Interviewer: What is the target, and where does the antibody sit on it?

Designer: It is the protein with UniProt accession P78833. The starting antibody Fv covers its N-terminal segment, the start of a helix, and nearby loops and strands. All structures and outcomes here are computed rather than measured, so real binding may differ.

Interviewer: The target sequence is: MSFPASTHVYIAKIIGKKGEGDKILDLLSKVNEHVLKSEPFTKTYYFARDAKNPDYIFGLELYDSKEVLENSHKTSNPFLAFANYLTSTHAPLAEPLQLLNFKVVDGHLDKDNLGPDAKDYVLYTEYTGDSATLKQQLTVNPKADTSLIIHSLDDPSLYAVVTRYSKSGIEPGPAEISGATSVSQQVIYSGVGFLNRP

The starting antibody is: VH: QVQLQQWGAGLLKPSETLSLTCAVYGGSFSSYYWSWIRQPPGKGLEWIGEIYYSGSTDYNPSLQSRVTISVETSKNQFSLKLSSVTAADTAVYYCARERYDYGYLDYWGRGTLVTVSS VL: DIEMTQSPDSLAVSLGERATINCRSSQSVLYSSNNKNYLAWYQQNPGQPPKLLIYWASTRESGVPDRFSGSGSGTDFTLTISSLQAEDVAVYYCQQYYSYPYTFGQGTKVEIK

Modelled complex:
Amino acid sequence: MSFPASTHVYIAKIIGKKGEGDKILDLLSKVNEHVLKSEPFTKTYYFARDAKNPDYIFGLELYDSKEVLENSHKTSNPFLAFANYLTSTHAPLAEPLQLLNFKVVDGHLDKDNLGPDAKDYVLYTEYTGDSATLKQQLTVNPKADTSLIIHSLDDPSLYAVVTRYSKSGIEPGPAEISGATSVSQQVIYSGVGFLNRP
Amino acid sequence: QVQLQQWGAGLLKPSETLSLTCAVYGGSFSSYYWSWIRQPPGKGLEWIGEIYYSGSTDYNPSLQSRVTISVETSKNQFSLKLSSVTAADTAVYYCARERYDYGYLDYWGRGTLVTVSS
Amino acid sequence: DIEMTQSPDSLAVSLGERATINCRSSQSVLYSSNNKNYLAWYQQNPGQPPKLLIYWASTRESGVPDRFSGSGSGTDFTLTISSLQAEDVAVYYCQQYYSYPYTFGQGTKVEIK
């Protein structure tokens, strides 16, 4: 599969205070309804919980261009309601919002089968190391329902991989990459939204 | 209206390093990718590479081993270095703006002729 | 790399007549997900930098006269000048921006017959 060079990926790391995960996901589900109906150039809009911390929300967003993100998505009423909640005097976040910008290196998306009760795991793996070496060594997994390799626009040494398997007993774990100086993996499930626009 | 002004040395000897700078006026620097393109005399256009304001680059593989594009965001400037030049690197060099990140080029500098002596 | 091939290499057209320039890509530049062709056209007058004429295969840039039009999809594209004017004497380039490296056609020189 190929994506245009303009494709823009946003990784959101939303770390809520204890008990905030439900409200954050509820607001994001309303944003997702608007995205599906009104934002056809948004190809992925998926938010889910960290497996170890249900108030830590991981977000994966894929746009045809940063222009779509800036001029369409960020101006919508449901997004503004969500953003206003995050910055309200209620102060629902334990840490400042992290928004990470990436380009797609390679990969594919599949049909969205992810709801609040979905049993599929999503693996988000960060690799830090020599950019050319990581680009050469990271490969798409053709057995995965979603397999994306993405490269940070903010940190040239950072690559990430997003992988989803349908429930098949495949155990999560980072791929062995000899060129990586650092590897971290986050296991995510129980999300709202879609990984591939239905 | 966006304007790009470019400067740098126009005469080089073989093995020297080409160095050009482009300054951006009249528009935002941070929303766009910034490109270098070259054109040998009487020939077509070759895309050299691009840079995002954060420093992320993509280079034409044909030049990748010799090219560095860098940004000075506080000055709204970006630059091109091409090492180990030969007569084949003689060209007019253009800086240009990509419209957002789409890859087509809506504003161009006037060009700088760089001649590498044989 | 996506190779861009233009035809003809040069073209002589009488004032007021139609000029037609073809561009073919070695791979499709159509993104089926958004139905856009990642294809631009540029005009380069003598001694000048290139100037953007058309993007998305058929969308005219602001300030470009109506006599310029782009058409085509996938791998085959056309730039048409419906009534050639003296100021249209230039070299014309197509460019794909679907994938890295971005590539240009070799150019088509348009002259007055």
């Amino acid at each position: 599969m190929s994506f245009p060079a303009s494709t823009h990926v946003y990784i959101a790391k939303i770390i809520g205070k204890k008990g905030e995960g439900d409200k954050i996901l509820d607001l994001l589900s309303k944003v997702n309804e608007h995205v599906l109906k009104s934002e056809p150039f948004t190809k992925t809009y998926y938010f889910a919980r960290d497996a170890k911390n249900p108030d830590y929300i991981f977000g994966l967003e894929l746009y045809d261009s940063k222009e779509v993100l800036e001029n369409s998505h960020k101006t919508s009423n449901p997004f503004l309601a969500f953003a206003n909640y995050l910055t309200s005097t209620h102060a629902p976040l334990a840490e400042p919002l992290q928004l990470l910008n990436f380009k797609v290196v390679d990969g594919h998306l599949d049909k969205d089968n992810l709801g609040p009760d979905a049993k599929d795991y999503v693996l988000y793996t960060e690799y830090t190391g020599d950019s050319a070496t990581l680009k050469q060594q990271l490969t798409v997994n053709p057995k995965a329902d979603t397999s994306l390799i993405i490269h940070s626009l903010d940190d040239p040494s950072l690559y990430a991989v997003v992988t989803r398997y349908s429930k098949s007993g495949i155990e999560p774990g980072p791929a062995e990459i000899s060129g990586a100086t650092s590897v971290s993996q986050q296991v995510i499930y129980s999300g709202v939204g879609f990984l591939n626009r239905p | 209206q966006v304007q790009l002004q470019q400067w740098g040395a126009g005469l080089l000897k073989p093995s020297e390093t080409l160095s050009l700078t482009c300054a951006v006026y009249g528009g935002s620097f941070s929303s766009y990718y910034w490109s270098w393109i070259r054109q040998p005399p009487g020939k077509g256009l070759e895309w050299i590479g691009e840079i995002y304001y954060s420093g992320s680059t993509d280079y034409n593989p044909s030049l990748q081993s010799r090219v560095t594009i860098s940004v000075e965001t506080s000055k709204n400037q970006f630059s091109l270095k091409l090492s180990s030049v030969t007569a084949a690197d003689t060209a007019v060099y253009y800086c240009a703006r990509e419209r957002y990140d789409y890859g087509y080029l809506d504003y161009w500098g006037r060009g700088t002729l760089v001649t590498v002596s044989s | 790399d996506i190779e861009m091939t233009q035809s003809p290499d040069s073209l002589a057209v009488s004032l007021g007549e139609r000029a037609t320039i073809n561009c073919r890509s070695s791979q499709s530049v159509l993104y089926s997900s958004n139905n856009k062709n990642y294809l631009a056209w540029y005009q380069q007058n003598p001694g000048q930098p290139p100037k953007l004429l058309i993007y998305w295969a058929s969308t005219r840039e602001s300030g470009v006269p109506d006599r310029f039009s782009g058409s085509g999809s996938g791998t085959d594209f056309t730039l048409t000048i419906s009534s050639l004017q003296a100021e249209d004497v230039a070299v014309y380039y197509c460019q794909q921006y679907y994938s890295y490296p971005y590539t240009f056609g070799q150019g088509t020189k348009v002259e007055i017959k």

Numbering runs sequentially along each chain, antibody residues are marked heavy or light, and the best design so far is the reference. What is the expected effect of heavy Asp58 to Asn, Gln64 to Lys and Asp101 to Glu?

Designer: Essentially none. In CDR-H3, heavy Asp101 hydrogen-bonds to target Ser65 and the Lys66 backbone. The longer Glu keeps those bonds, reaches target His8 and forms a salt bridge with Lys103. However, heavy Tyr102 loses target Glu67, and heavy Lys64, in the framework, sits near the like charge of target Lys135. Gains and costs may cancel.

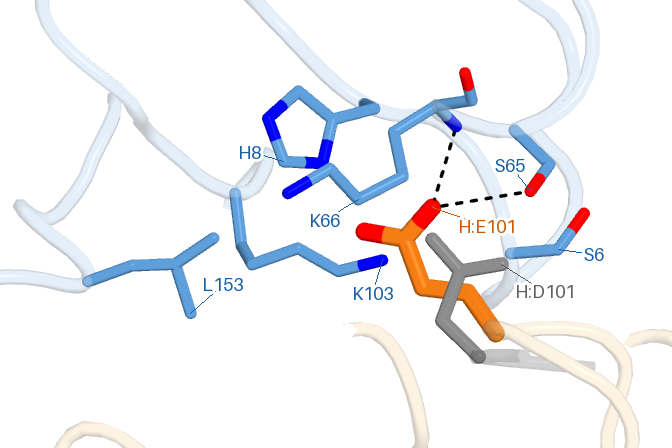
Heavy Asp101 to Glu near target His8, Ser65, Lys66 and Lys103, with the old side chain gray, the new one orange and target residues blue. Throughout, dashed lines are the polar contacts of just the one model drawn; the text follows the consensus of the predictions, so the two can differ.

Interviewer: How do heavy Ser56 to Tyr, Asp58 to Asn and Gln64 to Lys affect recognition?

Designer: Predicted recognition looks essentially the same. In CDR-H2, heavy Ser56 touches only target Leu153, while the ring also covers Lys103 and His151. Meanwhile, light Tyr98 and Tyr100 lose hydrogen bonds to target Ser2 and Lys103, respectively, and heavy Lys64 again approaches target Lys135.

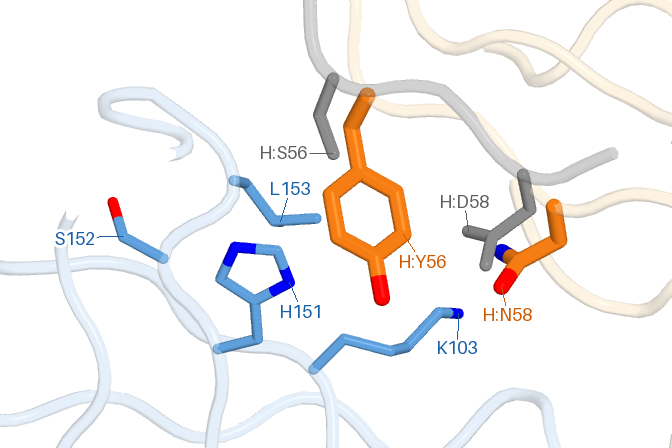
Heavy Ser56 to Tyr and Asp58 to Asn, with target Lys103, His151 and Leu153.

Interviewer: Would heavy Glu50 to Tyr, Asp58 to Asn and Gln64 to Lys mature affinity?

Designer: No, predicted affinity erodes sharply, and the antibody can no longer be placed reliably. The latter two substitutions are tolerated in the earlier steps, which points to heavy Tyr50. Heavy Glu50, in CDR-H2, has no steady target contact, so a bulky ring there may disturb the antibody's own loops.

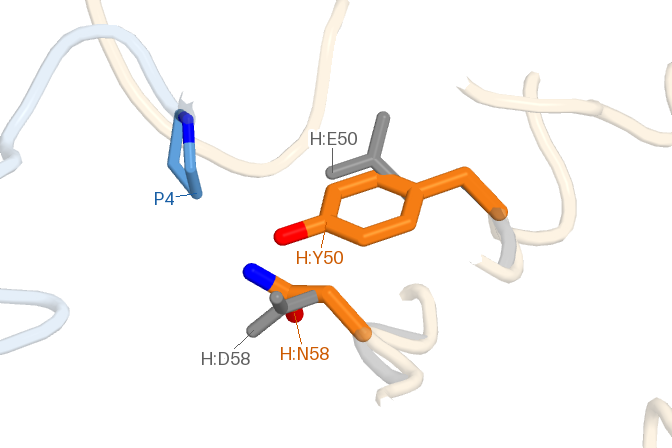
Heavy Glu50 to Tyr and Asp58 to Asn, with target Pro4 and the old binder laid onto the new pose.

Interviewer: What would you anticipate from heavy Ser54 to Gln, heavy Tyr100 to His and light Asn34 to Met?

Designer: A large decline in predicted binding, with no dependable pose. In the reference, heavy Ser54 hydrogen-bonds to the target Leu153 backbone, heavy Tyr100 rests against target Glu67, and light Asn34 touches target Phe41 and bonds to Asp64. Met cannot replace that amide's bond, and Gln may be too long, but their effects cannot be separated.

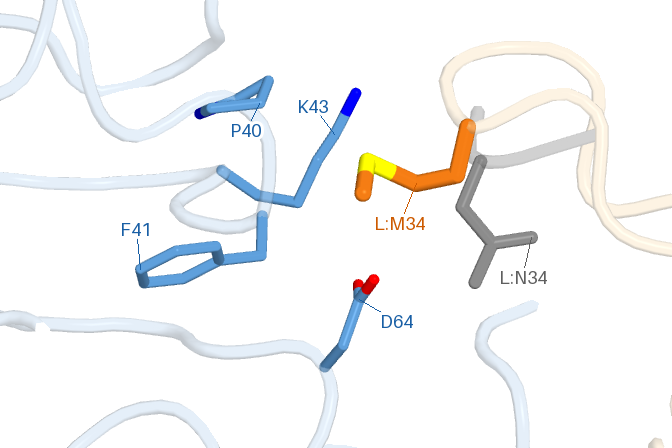
Light Asn34 to Met, with target Phe41, Lys43 and Asp64.

Interviewer: Do heavy Tyr100 to Asn and Asp101 to Thr improve binding?

Designer: No, modelled binding is far worse and the pose uncertain. This step removes both the ring against target Glu67 and the carboxylate beside Ser65 and Lys66, probably undoing the grip of CDR-H3 on the helix.

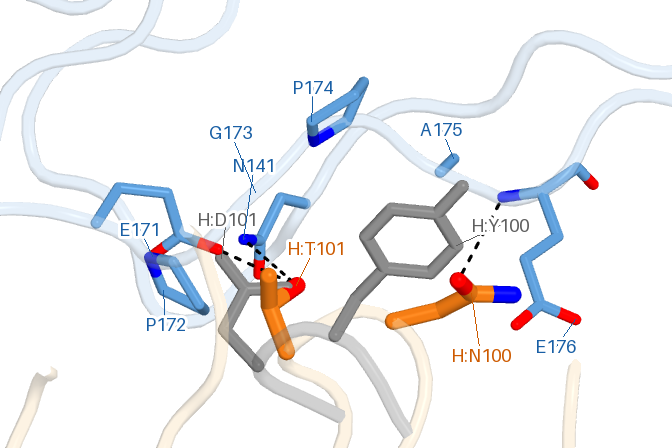
Heavy Tyr100 to Asn and Asp101 to Thr, with target Asn141 and Glu171 through Glu176, the old binder laid onto the new pose.

Interviewer: Does the variant with heavy Ser56 to Tyr, Gln64 to Glu and Glu98 to Gly bind less well than the reference?

Designer: No, it is predicted to bind better and becomes the reference. Heavy Tyr56 spreads beyond target Leu153 onto Lys103, His151 and Ser152, although light Tyr100 loses its bond to target Lys103. Heavy positions 64 and 98 make no steady contact before or after. Since heavy Tyr56 also appears in a neutral step, its companions seem to matter.

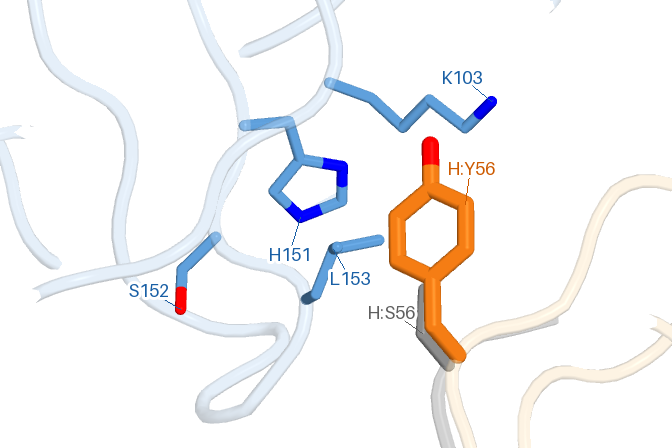
Heavy Ser56 to Tyr, with target Lys103, His151, Ser152 and Leu153.

Interviewer: What is the expected effect of heavy Tyr53 to His and Tyr100 to Trp, with the reversions heavy Glu64 to Gln and Gly98 to Glu?

Designer: They are expected to enhance binding, and all carry forward. Heavy Tyr100 touches target Glu67 and bonds to Asn71; Trp gives up that bond but lies across target Lys66, Glu67 and Glu70. Its broad ring plausibly suits the carbon stems of those charged side chains. The other changed positions lack steady target contacts, though they could contribute indirectly.

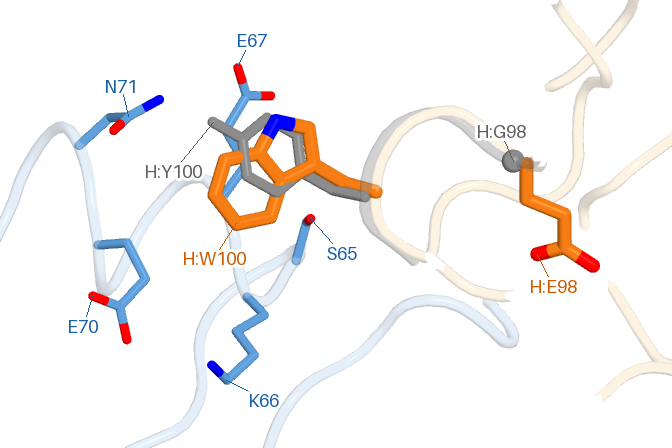
Heavy Tyr100 to Trp and Gly98 to Glu, with target Lys66, Glu67, Glu70 and Asn71.

Interviewer: What happens to recognition with heavy Tyr52 to Trp, Trp100 to Tyr and Tyr102 to Trp?

Designer: It looks much the same in the prediction. Heavy Trp52 still touches target Lys66 but loses the hydrogen bond to it and the contact with Leu153. Heavy Tyr100 covers less helix but regains target Asn71. Heavy Tyr102 lies against target Ser65 and Glu67; Trp there keeps the Glu67 bond and reaches target Asp64 and Val68, perhaps compensating.

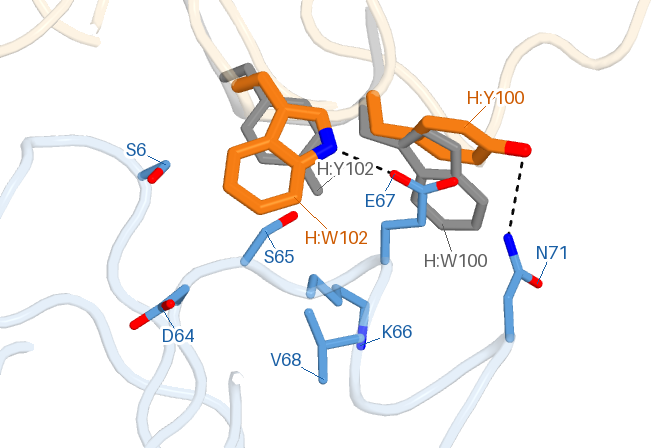
Heavy Tyr102 to Trp and Trp100 to Tyr, with target Asp64 through Val68 and Asn71.

Interviewer: Is heavy Tyr102 to Trp alone an affinity-maturing substitution?

Designer: No, computed affinity stays flat. The larger ring again adds target Asp64 and Val68, but heavy Tyr52 loses its bond to target Lys66, and heavy Asp101 leaves target Ser6. Either aromatic seems to serve.

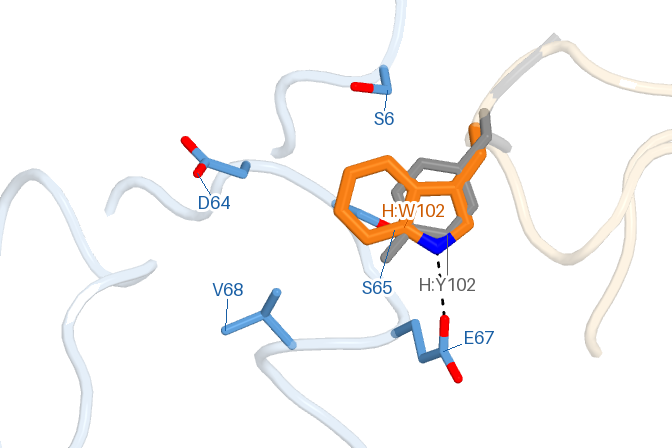
Heavy Tyr102 to Trp, with target Asp64, Ser65, Glu67 and Val68.

Interviewer: What outcome would you anticipate for heavy Asp101 to Tyr?

Designer: A steep decline in predicted binding, leaving no trustworthy pose. This substitution stands alone, so the position clearly matters. Heavy Asp101 accepts hydrogen bonds from target Ser65 and the Lys66 backbone, where the helix begins. Exposed backbone amides at helix starts favor a carboxylate, which would explain why Glu is tolerated and a bulky, neutral ring is not.

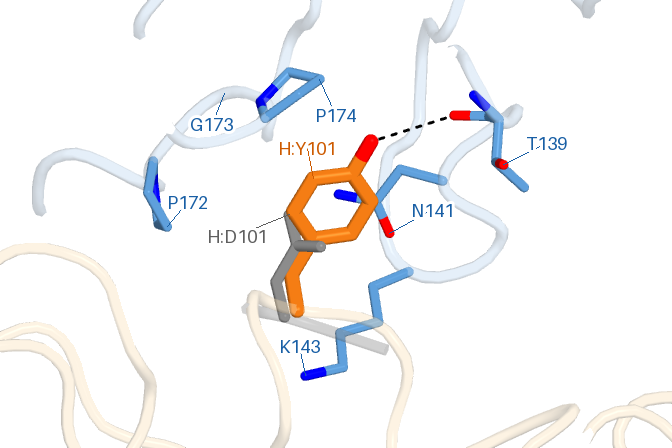
Heavy Asp101 to Tyr, with target Thr139, Asn141, Lys143 and Pro172, the old binder laid onto the new pose.

Interviewer: Do heavy Trp100 to Tyr, heavy Tyr102 to Trp and light Asn35 to Tyr improve binding?

Designer: No, the prediction is roughly neutral. Heavy position 100 trades target Lys66 and Glu70 for a bond to Asn71, while heavy Trp102 adds target Asp64 and Val68. Light position 35, in CDR-L1, has no lasting contact with either side chain.

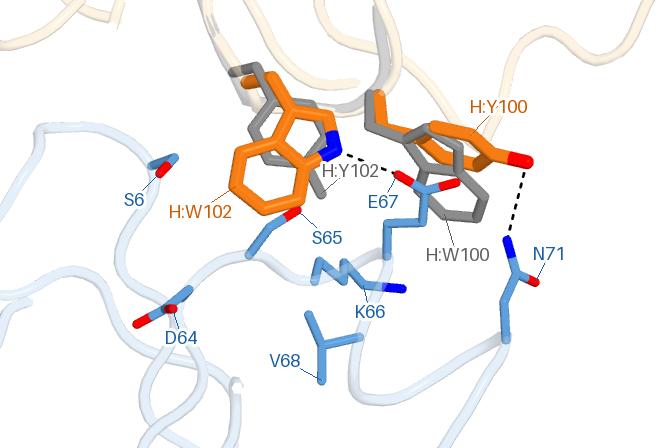
Heavy Trp100 to Tyr and Tyr102 to Trp, with target Asp64, Lys66, Val68 and Asn71.

Interviewer: With only heavy Trp100 to Tyr and Tyr102 to Trp, does the antibody bind less well than the reference?

Designer: No, it is expected to bind just as well. Heavy Tyr100 touches only target Glu67, and heavy Trp102 again extends to target Asp64 and Val68. Heavy Trp102 alone is also neutral, so heavy Trp100 appears dispensable, at least beside that larger neighbor.

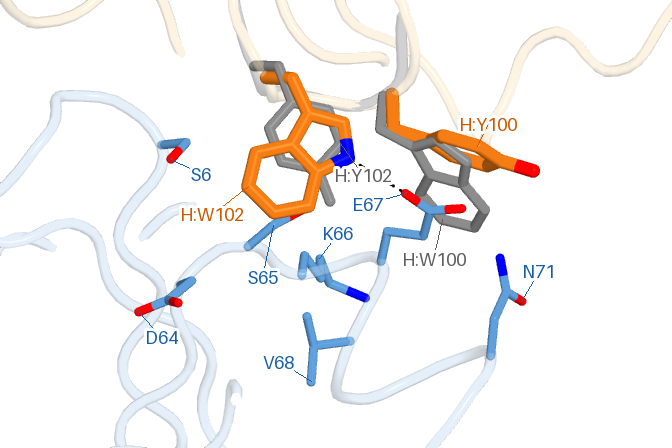
Heavy Trp100 to Tyr and Tyr102 to Trp, with target Asp64, Ser65, Glu67 and Val68.

Interviewer: What effect do you expect from heavy Ser31 to Asp?

Designer: It is expected to enhance binding slightly, and becomes the reference. In CDR-H1, heavy Ser31 has no steady partner, whereas Asp forms a salt bridge with target Lys66. Light Tyr98 loses a bond to the target Ser2 backbone, which may limit the gain.

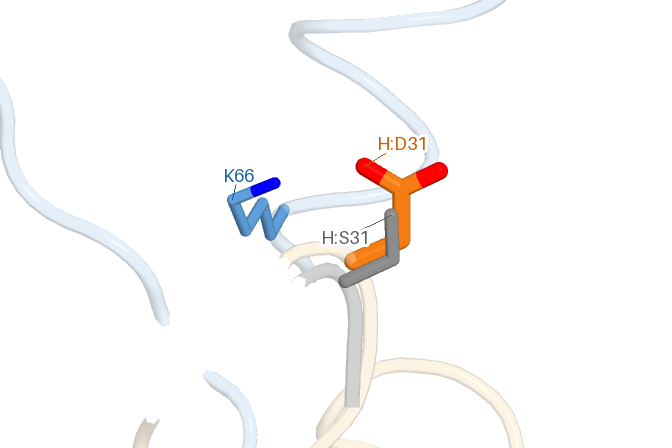
Heavy Ser31 to Asp, with target Lys66.

Interviewer: How does heavy Tyr33 to Trp affect recognition?

Designer: Modelled recognition is essentially unchanged, so the reference stays. Heavy Tyr33, also in CDR-H1, leans on target Lys103, and Trp adds Leu153. Heavy Tyr56 and light Tyr100 gain hydrogen bonds, but target Lys66 loses its salt bridge with heavy Asp31 and its packing with heavy Tyr52, apparently an even trade.

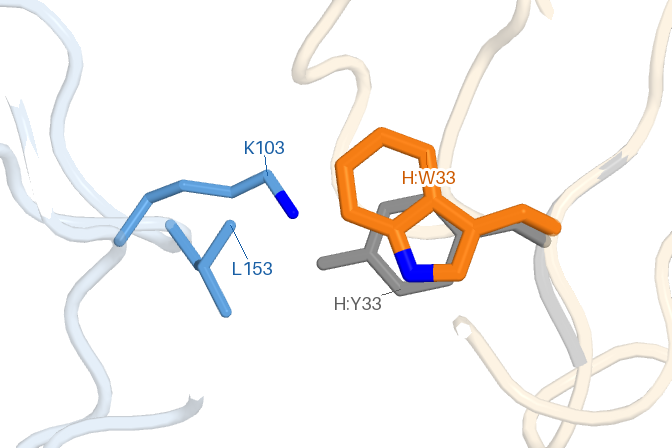
Heavy Tyr33 to Trp, with target Lys103 and Leu153.

Interviewer: Which design is best overall?

Designer: The one carrying heavy Ser31 to Asp, Tyr53 to His, Ser56 to Tyr and Tyr100 to Trp. It is predicted to bind far better than the start, with a confidently modelled interface. Its sequence is: VH: QVQLQQWGAGLLKPSETLSLTCAVYGGSFSDYYWSWIRQPPGKGLEWIGEIYHSGYTDYNPSLQSRVTISVETSKNQFSLKLSSVTAADTAVYYCARERWDYGYLDYWGRGTLVTVSS VL: DIEMTQSPDSLAVSLGERATINCRSSQSVLYSSNNKNYLAWYQQNPGQPPKLLIYWASTRESGVPDRFSGSGSGTDFTLTISSLQAEDVAVYYCQQYYSYPYTFGQGTKVEIK

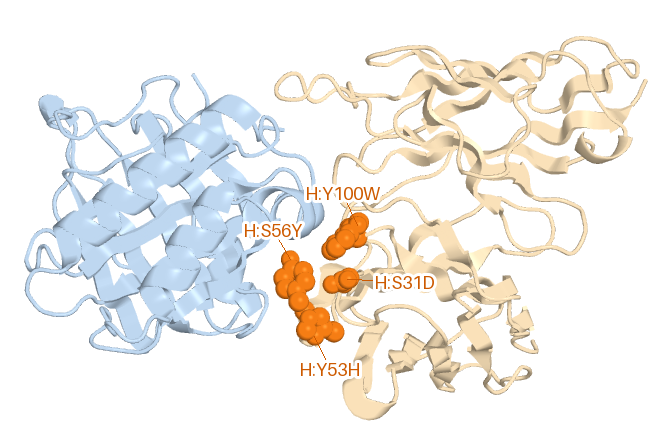
The whole final complex, target pale blue and binder pale orange, with side chains that differ from the start as orange spheres.

Interviewer: So what does this target want from a binder?

Designer: The predictions favor a carboxylate at heavy 101 for the start of the target helix, flanked by Tyr or Trp at heavy 100 and 102. They also favor aromatics at heavy 33, 52 and 56 around target Lys66, Lys103 and Leu153, and, modestly, an acid at heavy 31 facing target Lys66. Light Tyr31, Tyr38, Tyr98, Tyr100 and Tyr102 hold the target's N-terminal segment, though no step varies them.

The predictions argue against Tyr at heavy 101 and probably at heavy 50. Keeping the small, polar heavy Ser54 and light Asn34 looks prudent, although that evidence comes from a combined step. Enlarging Tyr to Trp at heavy 33, 52 or 102 brings no evident gain.